Interviewer: The target is a putative nucleotidyltransferase from Actinomycetes: MTDEEIDSIVGRIVEVARPERVLMFGSYAKGRATVNSDLDLLVVMPTDAPALVRASEVEPYLGGWAVPVDLHFVTAEELEEYGREEHHFLHSVLRSGQTLYQRDRESGA

The starting antibody Fv, numbered sequentially along each chain, is: VH: EVQLVQSGAEVKKPGASVKVSCKASGYDFTDFFMYWVRQAPGQGLEWIGEIWPYRRRANFNEKFKSRATLTVDTSTSTAYLELSSLRSEDTAVYYCARGLGLEYWGQGTLVTVSS VL: DIQMTQSPSSLSASVGDRVTITCKASQNIKNVLAWFQQKPGKAPKGLIRSSSILESGVPSRFSGSGSGTDFTLTISSLQPEDFATYYCQQFPGPDQTFGQGTKVEIK

Computed backbone of the complex, before any changes:
């Protein structure tokens, strides 16, 4: 999967889910992806986001790429809290993952 | 509110290039793809391409890939379509549009290509 | 490349009629299909996304259905402001092809 294809996927996620951050992790982030690898993405929602956005609402916009996309949704609060826990999955994602999208907070909001 | 305001009509000769602008306001410009669509007189809609301003990554209809360029200026929240090697068949109204529902459209820019 | 075929190309109808427009994709596009309305001299307007979800401000007389390759737009009771051309599109995605359009005319 090319960087162009990954960017297209992330851009769709940003439009549908309106996340604060999207991180790539797993084999793609480590440069070890094979033909059988999924694209693993962590979608970080605003702490106060309603629980209305789910993978099923985003995945229809991601169809058409040969590589399966595996979406993981968390809130910014959950990422901050559990990302500090050394043995937690989210700590691993923060340590070894690659940020593909980060919302700009400077906009007077 | 979301607004997309396009540049004015253009008259071009065959072989020239045209650059159409689309100034966006009322939303986070970098977070949404900008779509470009055209409509020849009396014809249907035709997708040209899209650009994600956050990464400046463009994708194109293969028909236009060799002649179309999509760019953005994030400091002015403006998207641009440039189409080169114009032919009479490129006479059309060119639209920018935003969002997955294409619910926000510019007013259109008529580009006329004639001798 | 995915082709989208609309039926019919045009139709004549009266106010109050039930109108059905179909769109067929050349391959399975799941529910990644949008419907648009365009009036003469105006930009298109989004009506439906994801096959069946009405866009904000769209009257409830509009409905969409289908998945896979066969899709339908229905106007349950045609109003004077509904005389327009309607387009389907596989949208969004890597292949964003419009149907050829269906013109709904006053009888």
């Amino acid at each position: 999967m090319t960087d162009e294809e990954i960017d297209s996927i992330v851009g769709r996620i940003v439009e549908v889910a309106r996340p604060e951050r999207v991180l790539m992790f797993g084999s793609y982030a480590k440069g070890r992806a094979t033909v059988n690898s999924d694209l693993d993405l962590l979608v970080v929602m605003p702490t106060d986001a309603p629980a209305l956005v789910r993978a099923s609402e985003v995945e229809p916009y991601l169809g058409g790429w040969a590589v399966p996309v595996d979406l993981h949704f968390v809130t910014a609060e959950e990422l901050e809290e559990y990302g500090r826990e050394e043995h937690h999955f989210l700590h691993s994602v923060l340590r070894s993952g690659q940020t593909l999208y980060q919302r700009d907070r400077e906009s007077g909001a | 509110e979301v607004q997309l305001v396009q540049s004015g009509a253009e008259v071009k000769k065959p072989g020239a290039s045209v650059k159409v602008s689309c100034k966006a306001s009322g939303y986070d410009f970098t977070d949404f793809f900008m779509y470009w669509v055209r409509q020849a007189p009396g014809q249907g809609l035709e997708w040209i391409g899209e650009i994600w301003p956050y990464r400046r990554r463009a994708n194109f209809n293969e028909k236009f890939k060799s002649r179309a360029t999509l760019t953005v200026d994030t400091s002015t929240s403006t998207a641009y379509l440039e189409l080169s090697s114009l032919r009479s068949e490129d006479t059309a109204v060119y639209y920018c549009a935003r969002g997955l529902g294409l619910e926000y459209w510019g007013q259109g820019t008529l580009v006329t290509v004639s001798s | 490349d995915i082709q989208m075929t609309q039926s019919p190309s045009s139709l004549s109808a009266s106010v109050g009629d039930r109108v059905t427009i179909t769109c067929k994709a050349s391959q399975n596009i799941k529910n990644v299909l949008a419907w648009f309305q365009q009036k003469p001299g105006k930009a298109p307007k989004g009506l439906i996304r994801s096959s069946s979800i009405l866009e904000s401000g769209v009257p409830s007389r509009f409905s969409g259905s289908g998945s896979g390759t066969d899709f339908t737009l229905t106007i349950s009771s045609l109003q004077p402001e509904d005389f327009a051309t309607y387009y389907c599109q596989q949208f969004p995605g890597p292949d964003q092809t419009f149907g050829q359009g269906t013109k709904v005319e006053i009888k």

Designer: Every structure and binding outcome here is a computer prediction, not a laboratory measurement.

Interviewer: Take heavy phenylalanine 33 to aspartate with heavy tyrosine 54 to phenylalanine. Phe33 packs against the target's Ser8, Gly11 and Arg12, and Tyr54 against its Tyr101. Good or bad for binding?

Designer: Very bad, by prediction. Asp33 loses the packing and puts a negative charge near the target's Glu15, which probably repels it. Phe54 keeps Tyr101 but drops a hydrogen bond to the target's Gln102 backbone, so either replacement could contribute.

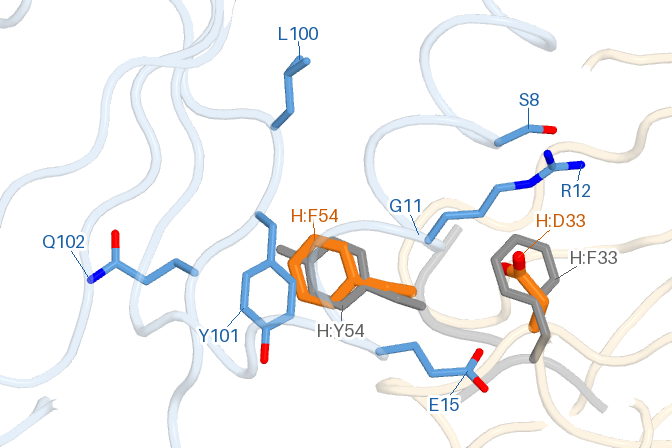
Heavy phenylalanine 33 to aspartate and tyrosine 54 to phenylalanine, with old side chains gray, new ones orange, and target residues including Glu15 and Tyr101 blue. Each close-up shows one of several predicted models, with close polar atoms joined by dashes; the text counts only contacts that most of the models share.

Interviewer: Would heavy phenylalanine 33 to leucine, on that same helical patch, hurt the binder's grip?

Designer: No, it is predicted to improve it, and this variant becomes the current lead. Leu33 keeps the target's Gly11 and Arg12 while releasing Ser8, which now hydrogen-bonds to heavy Glu50. A smaller hydrophobic side chain may sit more comfortably against the helix.

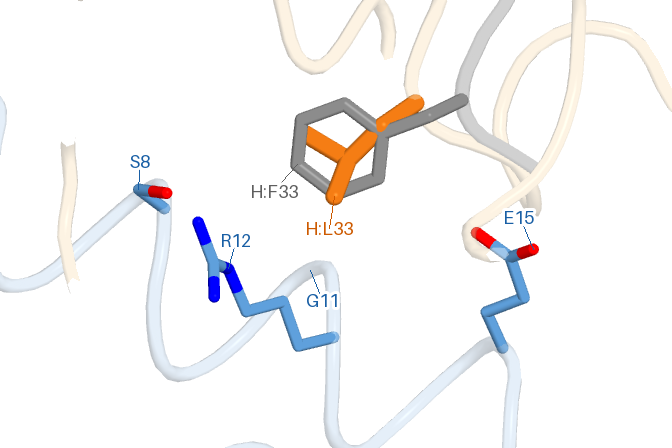
Heavy phenylalanine 33 to leucine beside the target's Gly11 and Arg12.

Interviewer: Next come heavy leucine 33 to valine, light proline 92 to lysine and light glycine 93 to tyrosine. Leu33 covers the target's Gly11 and Arg12, Pro92 grazes Arg12 and Gly63, and Gly93's backbone bonds to both of those. Gain, loss or neutral?

Designer: A predicted loss. Val33 reaches only Gly11. Lys92 and Tyr93 lie against the target's Gly63 and Gly64, but the backbone bonds disappear. Loosening Arg12 from both chains may be the cost.

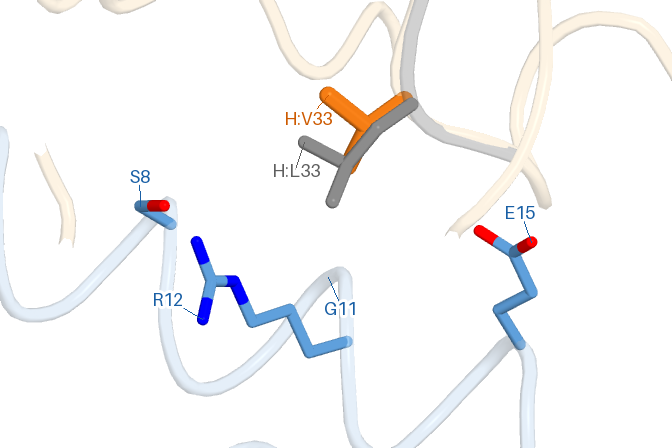
Heavy leucine 33 to valine near the target's Gly11 and Arg12.

Interviewer: Heavy Glu50 bonds to the target's Ser8 and pairs with Arg12, light Asn31 brushes Pro60, and light Gly93 has those backbone bonds. What follows from heavy glutamate 50 to valine, light asparagine 31 to arginine and light glycine 93 to asparagine?

Designer: Modelled binding weakens. Val50 and Arg31 find no stable partner, and Asn93 only skims the target. The lost polar contacts are a plausible cause, though no single replacement can be blamed.

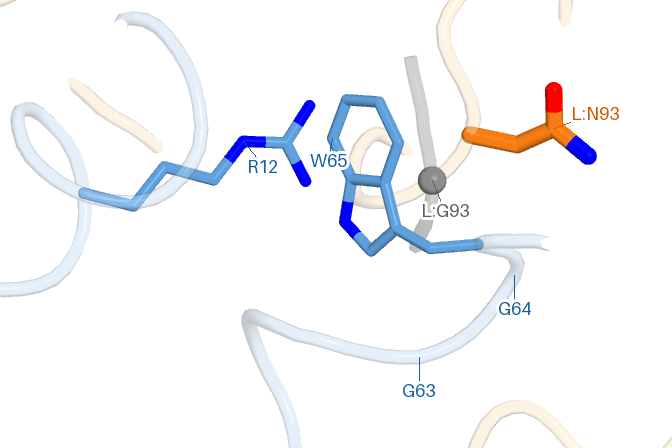
Light glycine 93 to asparagine near the target's Arg12, Gly63 and Gly64.

Interviewer: In the heavy third loop, Leu100 touches the target's Arg12, Glu15 and Tyr61, while Gly101 has no lasting contact. Are heavy leucine 100 to phenylalanine and glycine 101 to leucine good or bad?

Designer: Good, in the prediction, and both enter the current lead. Phe100 keeps those contacts and adds the target's Val16, while Leu101 meets Tyr61. More hydrophobic bulk here probably helps, even though heavy Glu50 loses its salt bridge to Arg12.

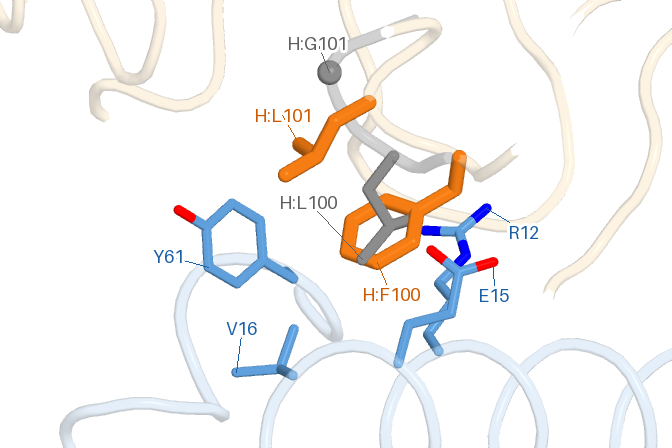
Heavy leucine 100 to phenylalanine and glycine 101 to leucine by the target's Val16 and Tyr61.

Interviewer: Would heavy tyrosine 54 to phenylalanine, light valine 32 to glutamine and light phenylalanine 91 to tyrosine hurt? Tyr54 holds the target's Tyr101 and Gln102, Val32 grazes Pro60, and Phe91's backbone bonds to Arg12.

Designer: No, computed binding holds steady, so the current lead stays. Phe54 packs without its hydrogen bond, Gln32 gains one to Pro60's backbone, and Tyr91 keeps the Arg12 bond. The changes may be minor or may cancel.

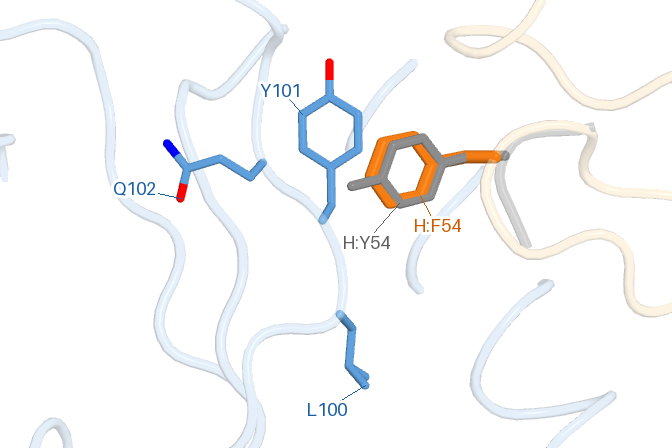
Heavy tyrosine 54 to phenylalanine beside the target's Tyr101 and Gln102.

Interviewer: Heavy Trp52 spans the target's Asp7, Val10, Gly11, Val14 and Tyr101. How would you label heavy tryptophan 52 to phenylalanine, paired with heavy tyrosine 54 to phenylalanine?

Designer: Neutral, as predicted. Phe52 retains Val10, Gly11 and Val14, and Phe54 covers the target's strand from Leu100 to Gln102. A smaller ring seems sufficient for the nonpolar face of the helix.

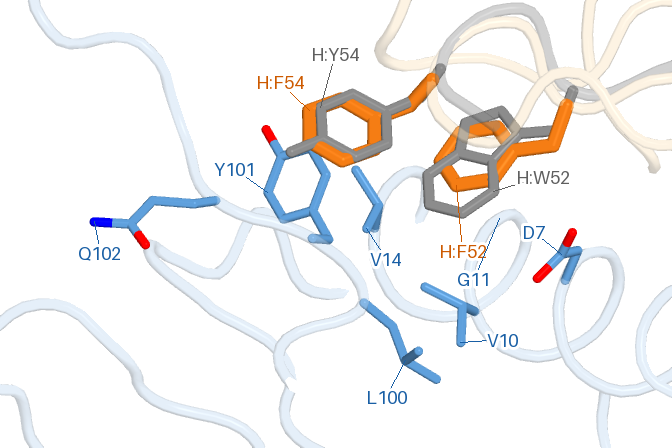
Heavy tryptophan 52 and tyrosine 54 to phenylalanine near the target's Val10, Val14 and Tyr101.

Interviewer: What consequence does heavy leucine 33 to phenylalanine have? The leucine still rests on the target's Gly11 and Arg12.

Designer: Predicted binding becomes weaker. The ring regains the target's Ser8, but heavy Trp52 loses Val14, and heavy Arg57 and Asn59 lose contacts near the start of the helix. The extra bulk may displace its neighbors.

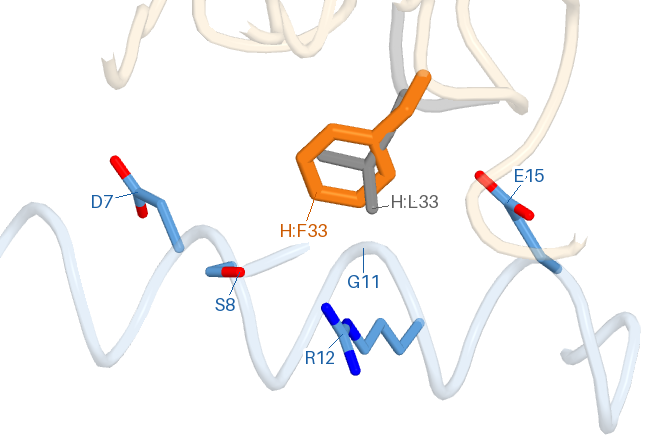
Heavy leucine 33 to phenylalanine against the target's Ser8, Gly11 and Arg12.

Interviewer: Consider heavy tryptophan 52 to phenylalanine, light lysine 30 to aspartate and light proline 92 to tyrosine. Trp52 has its broad helix contact, Lys30 has no steady partner, and Pro92 just reaches the target's Gly63. Good or bad?

Designer: Good, computationally, and all three join the current lead. Tyr92 packs on the target's Gly63 and Gly64 and bonds to Gly63's backbone. Phe52 keeps Val10, Gly11 and Val14, while Asp30 stays unengaged. Glycines leave backbone exposed for a side chain to cover, so Tyr92 is a plausible contributor, but it is not isolated.

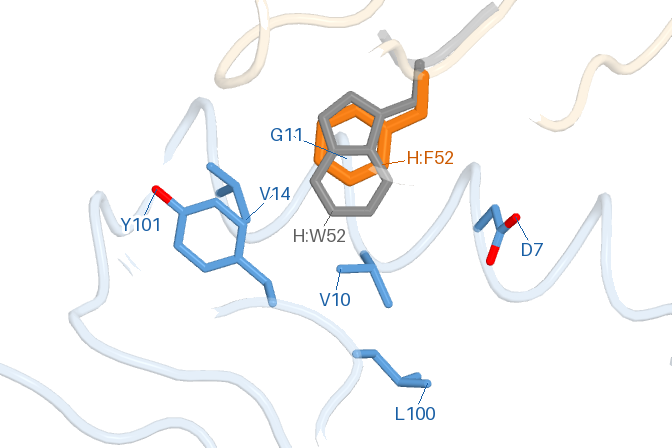
Heavy tryptophan 52 to phenylalanine over the target's Val10, Gly11 and Val14.

Interviewer: Would heavy tyrosine 54 to phenylalanine hurt on its own? Its ring lies on the target's Tyr101 and its hydroxyl bonds to Gln102's backbone.

Designer: No, expected binding is about the same. Phe54 packs along the target's Leu100, Tyr101 and Gln102, so the hydroxyl appears dispensable. That also points to heavy Asp33 as the main problem in the first variant.

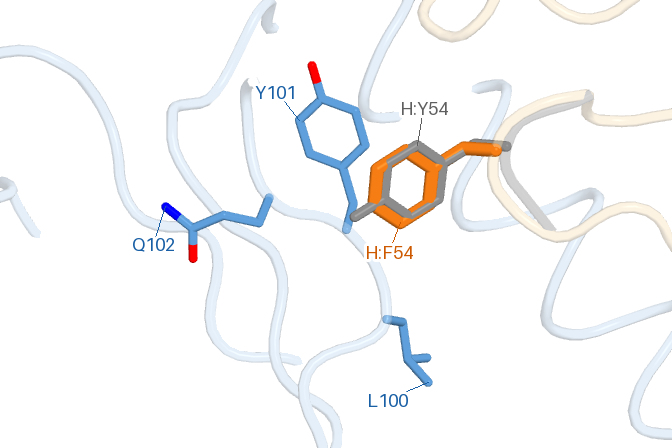
Heavy tyrosine 54 to phenylalanine along the target's Leu100, Tyr101 and Gln102.

Interviewer: Heavy Phe100 contacts the target's Arg12, Glu15, Val16 and Tyr61, and light Tyr92 holds Gly63 and Gly64. Gain, loss or neutral for heavy phenylalanine 100 to methionine with light tyrosine 92 to phenylalanine?

Designer: Neutral in the model. Met100 keeps Arg12, Tyr61 and a backbone bond to Glu15, and Phe92 covers both glycines without a hydrogen bond. Neither that bond nor the Val16 contact looks essential.

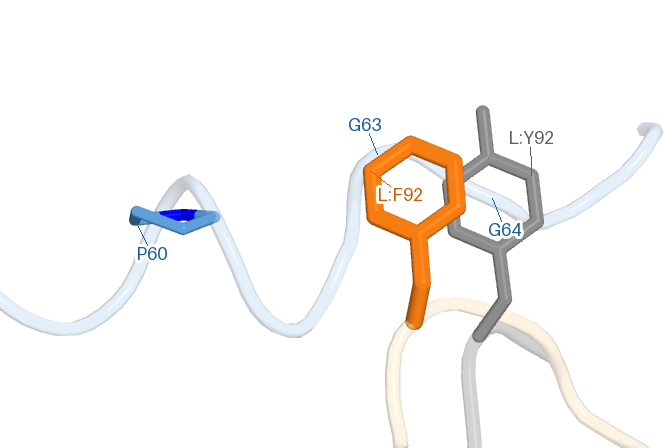
Light tyrosine 92 to phenylalanine beside the target's Gly63 and Gly64.

Interviewer: What do light valine 32 to glutamate and light proline 94 to tyrosine do? Val32 now touches the target's Tyr61, and Pro94 its Trp65.

Designer: They leave predicted binding essentially unchanged. Glu32 adds a salt bridge to the target's Arg12 and a bond to Gly63's backbone, and Tyr94 adds Glu5. However, light Ser50 and Tyr92 lose hydrogen bonds, so the gains may simply be exchanges.

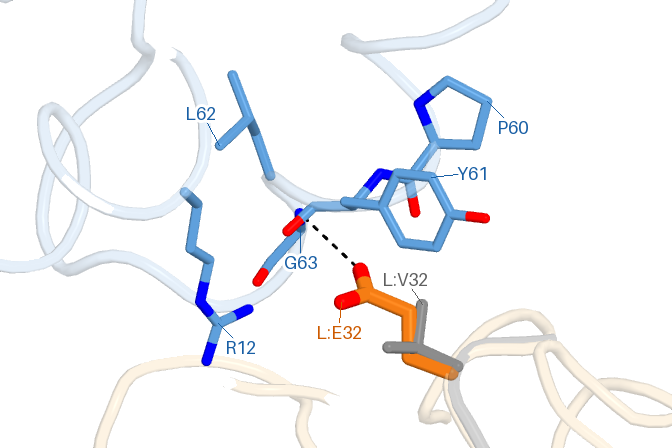
Light valine 32 to glutamate among the target's Arg12, Tyr61 and Gly63.

Interviewer: Now heavy phenylalanine 32 to glycine, heavy leucine 33 to alanine and light tyrosine 92 to leucine. Phe32 lies on the target's Glu15 and Arg18, Leu33 on Gly11 and Arg12, and Tyr92 on the glycine pair. Good or bad?

Designer: Very bad, the prediction says. Gly32 hardly reaches the target, Ala33 offers only a backbone bond to Glu15, and Leu92 keeps just Gly64. Heavy Asp31 and Phe52 lose packing too. Shrinking adjacent side chains probably leaves the helix poorly supported, though the light replacement may contribute.

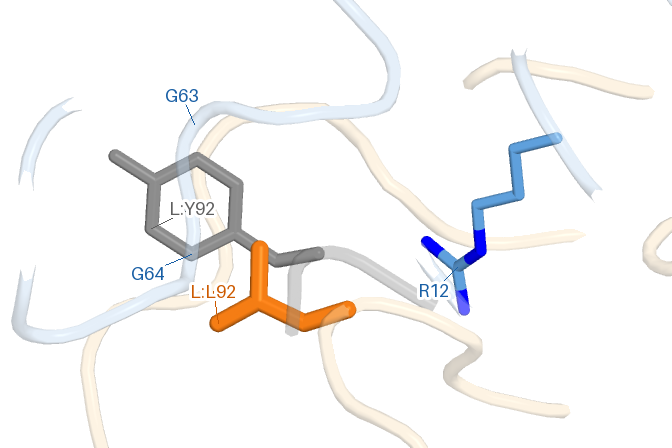
Light tyrosine 92 to leucine near the target's Gly63 and Gly64.

Interviewer: Heavy Asp28 only grazes the target's Arg18. Would heavy aspartate 28 to glutamate weaken the grip?

Designer: No, modelled binding holds. Glu28 makes no lasting contact, which suggests this edge position contributes little.

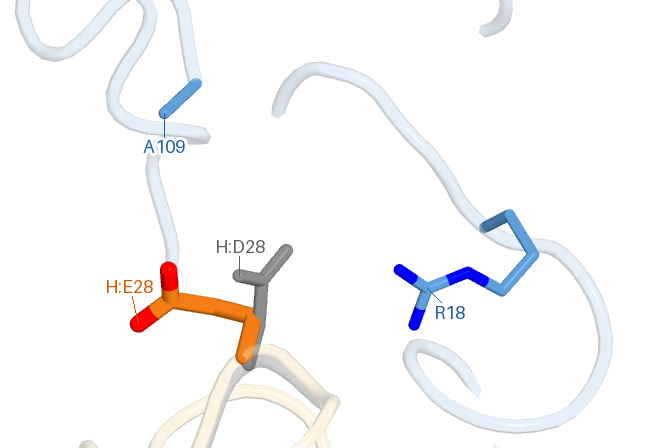
Heavy aspartate 28 to glutamate near the target's Arg18.

Interviewer: Label light phenylalanine 91 to methionine, tyrosine 92 to valine and glycine 93 to lysine. Phe91 touches the target's Tyr61, Tyr92 covers Gly63 and Gly64, and the backbones of 91 and 93 bond to Arg12.

Designer: A neutral prediction. All three new residues bond to Arg12 through their backbones, and Val92 and Lys93 pack on Gly64. The earlier variants replacing light Gly93 lose its Arg12 bond, so preserving the loop's backbone contacts may matter more than particular side chains.

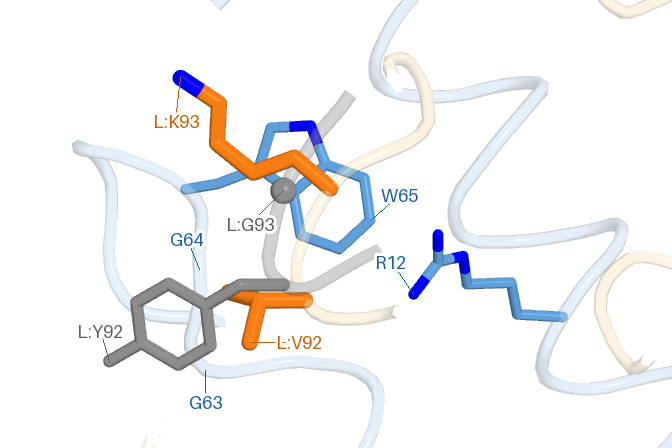
Light tyrosine 92 to valine and glycine 93 to lysine by the target's Arg12 and Gly64.

Interviewer: Heavy Asp31 pairs with the target's Arg18 and Arg103, bonds to Tyr101 and touches Val14. Heavy Leu33 covers Gly11 and Arg12. What follows from heavy aspartate 31 to glycine with leucine 33 to valine?

Designer: Computed binding weakens. Gly31 retains only a backbone bond to Arg18, and Val33 again misses Arg12. Removing an acid from between arginines is probably costly, but valine may share the blame.

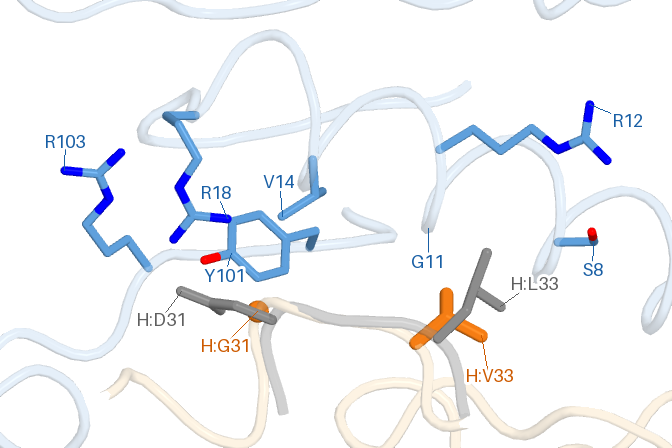
Heavy aspartate 31 to glycine and leucine 33 to valine near the target's Arg12, Arg18 and Arg103.

Interviewer: Are heavy phenylalanine 32 to tyrosine and light proline 94 to arginine good or bad? Phe32 rests on the target's Glu15 and Arg18, and Pro94 on Trp65.

Designer: Neither, by prediction. Both keep their packing, and Arg94 adds a salt bridge to the target's Glu5. The contacts don't explain why that brings no gain.

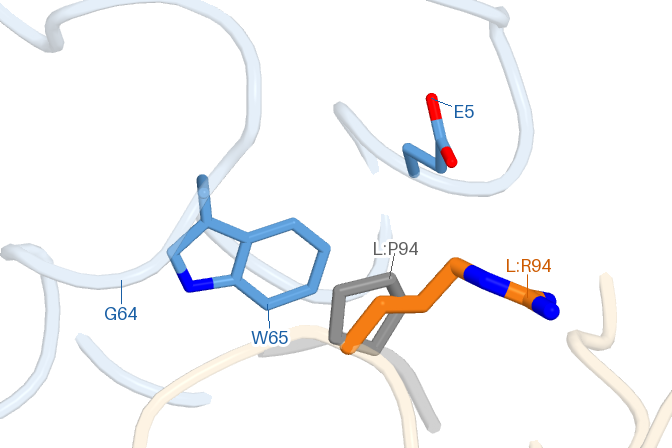
Light proline 94 to arginine beside the target's Glu5 and Trp65.

Interviewer: Which design comes out best?

Designer: The current lead, with heavy Leu33, Phe52, Phe100 and Leu101 and light Asp30 and Tyr92. It is predicted to bind far better than the start, with a confidently modelled interface: VH: EVQLVQSGAEVKKPGASVKVSCKASGYDFTDFLMYWVRQAPGQGLEWIGEIFPYRRRANFNEKFKSRATLTVDTSTSTAYLELSSLRSEDTAVYYCARGFLLEYWGQGTLVTVSS VL: DIQMTQSPSSLSASVGDRVTITCKASQNIDNVLAWFQQKPGKAPKGLIRSSSILESGVPSRFSGSGSGTDFTLTISSLQPEDFATYYCQQFYGPDQTFGQGTKVEIK

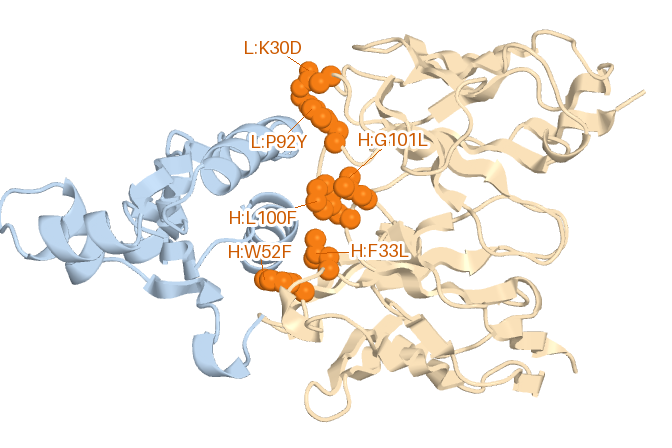
The final complex, with the target pale blue, the binder pale orange and the replaced side chains as orange spheres.

Interviewer: What does this target want from a binder?

Designer: The predictions favor well-fitted hydrophobic packing along its first helix. That means leucine at heavy 33 against Gly11 and Arg12, and aromatic rings at heavy 32 and 52. They also favor sizeable hydrophobic residues at heavy 100 and 101 near the target's Tyr61, a ring at heavy 54 on its Tyr101, and an acid at heavy 31 between Arg18 and Arg103. Light 91 to 93 tolerate varied side chains when their backbone bonds to Arg12 survive and the glycine loop stays covered.

At heavy 33, phenylalanine is disfavored, as are variants carrying aspartate, valine or alanine. Variants that strip the side chains at heavy 31 or 32, or the polar group at heavy 50, also fare worse, though always alongside other replacements. Extra salt bridges from light 32 or 94 bring no predicted gain in the combinations tried.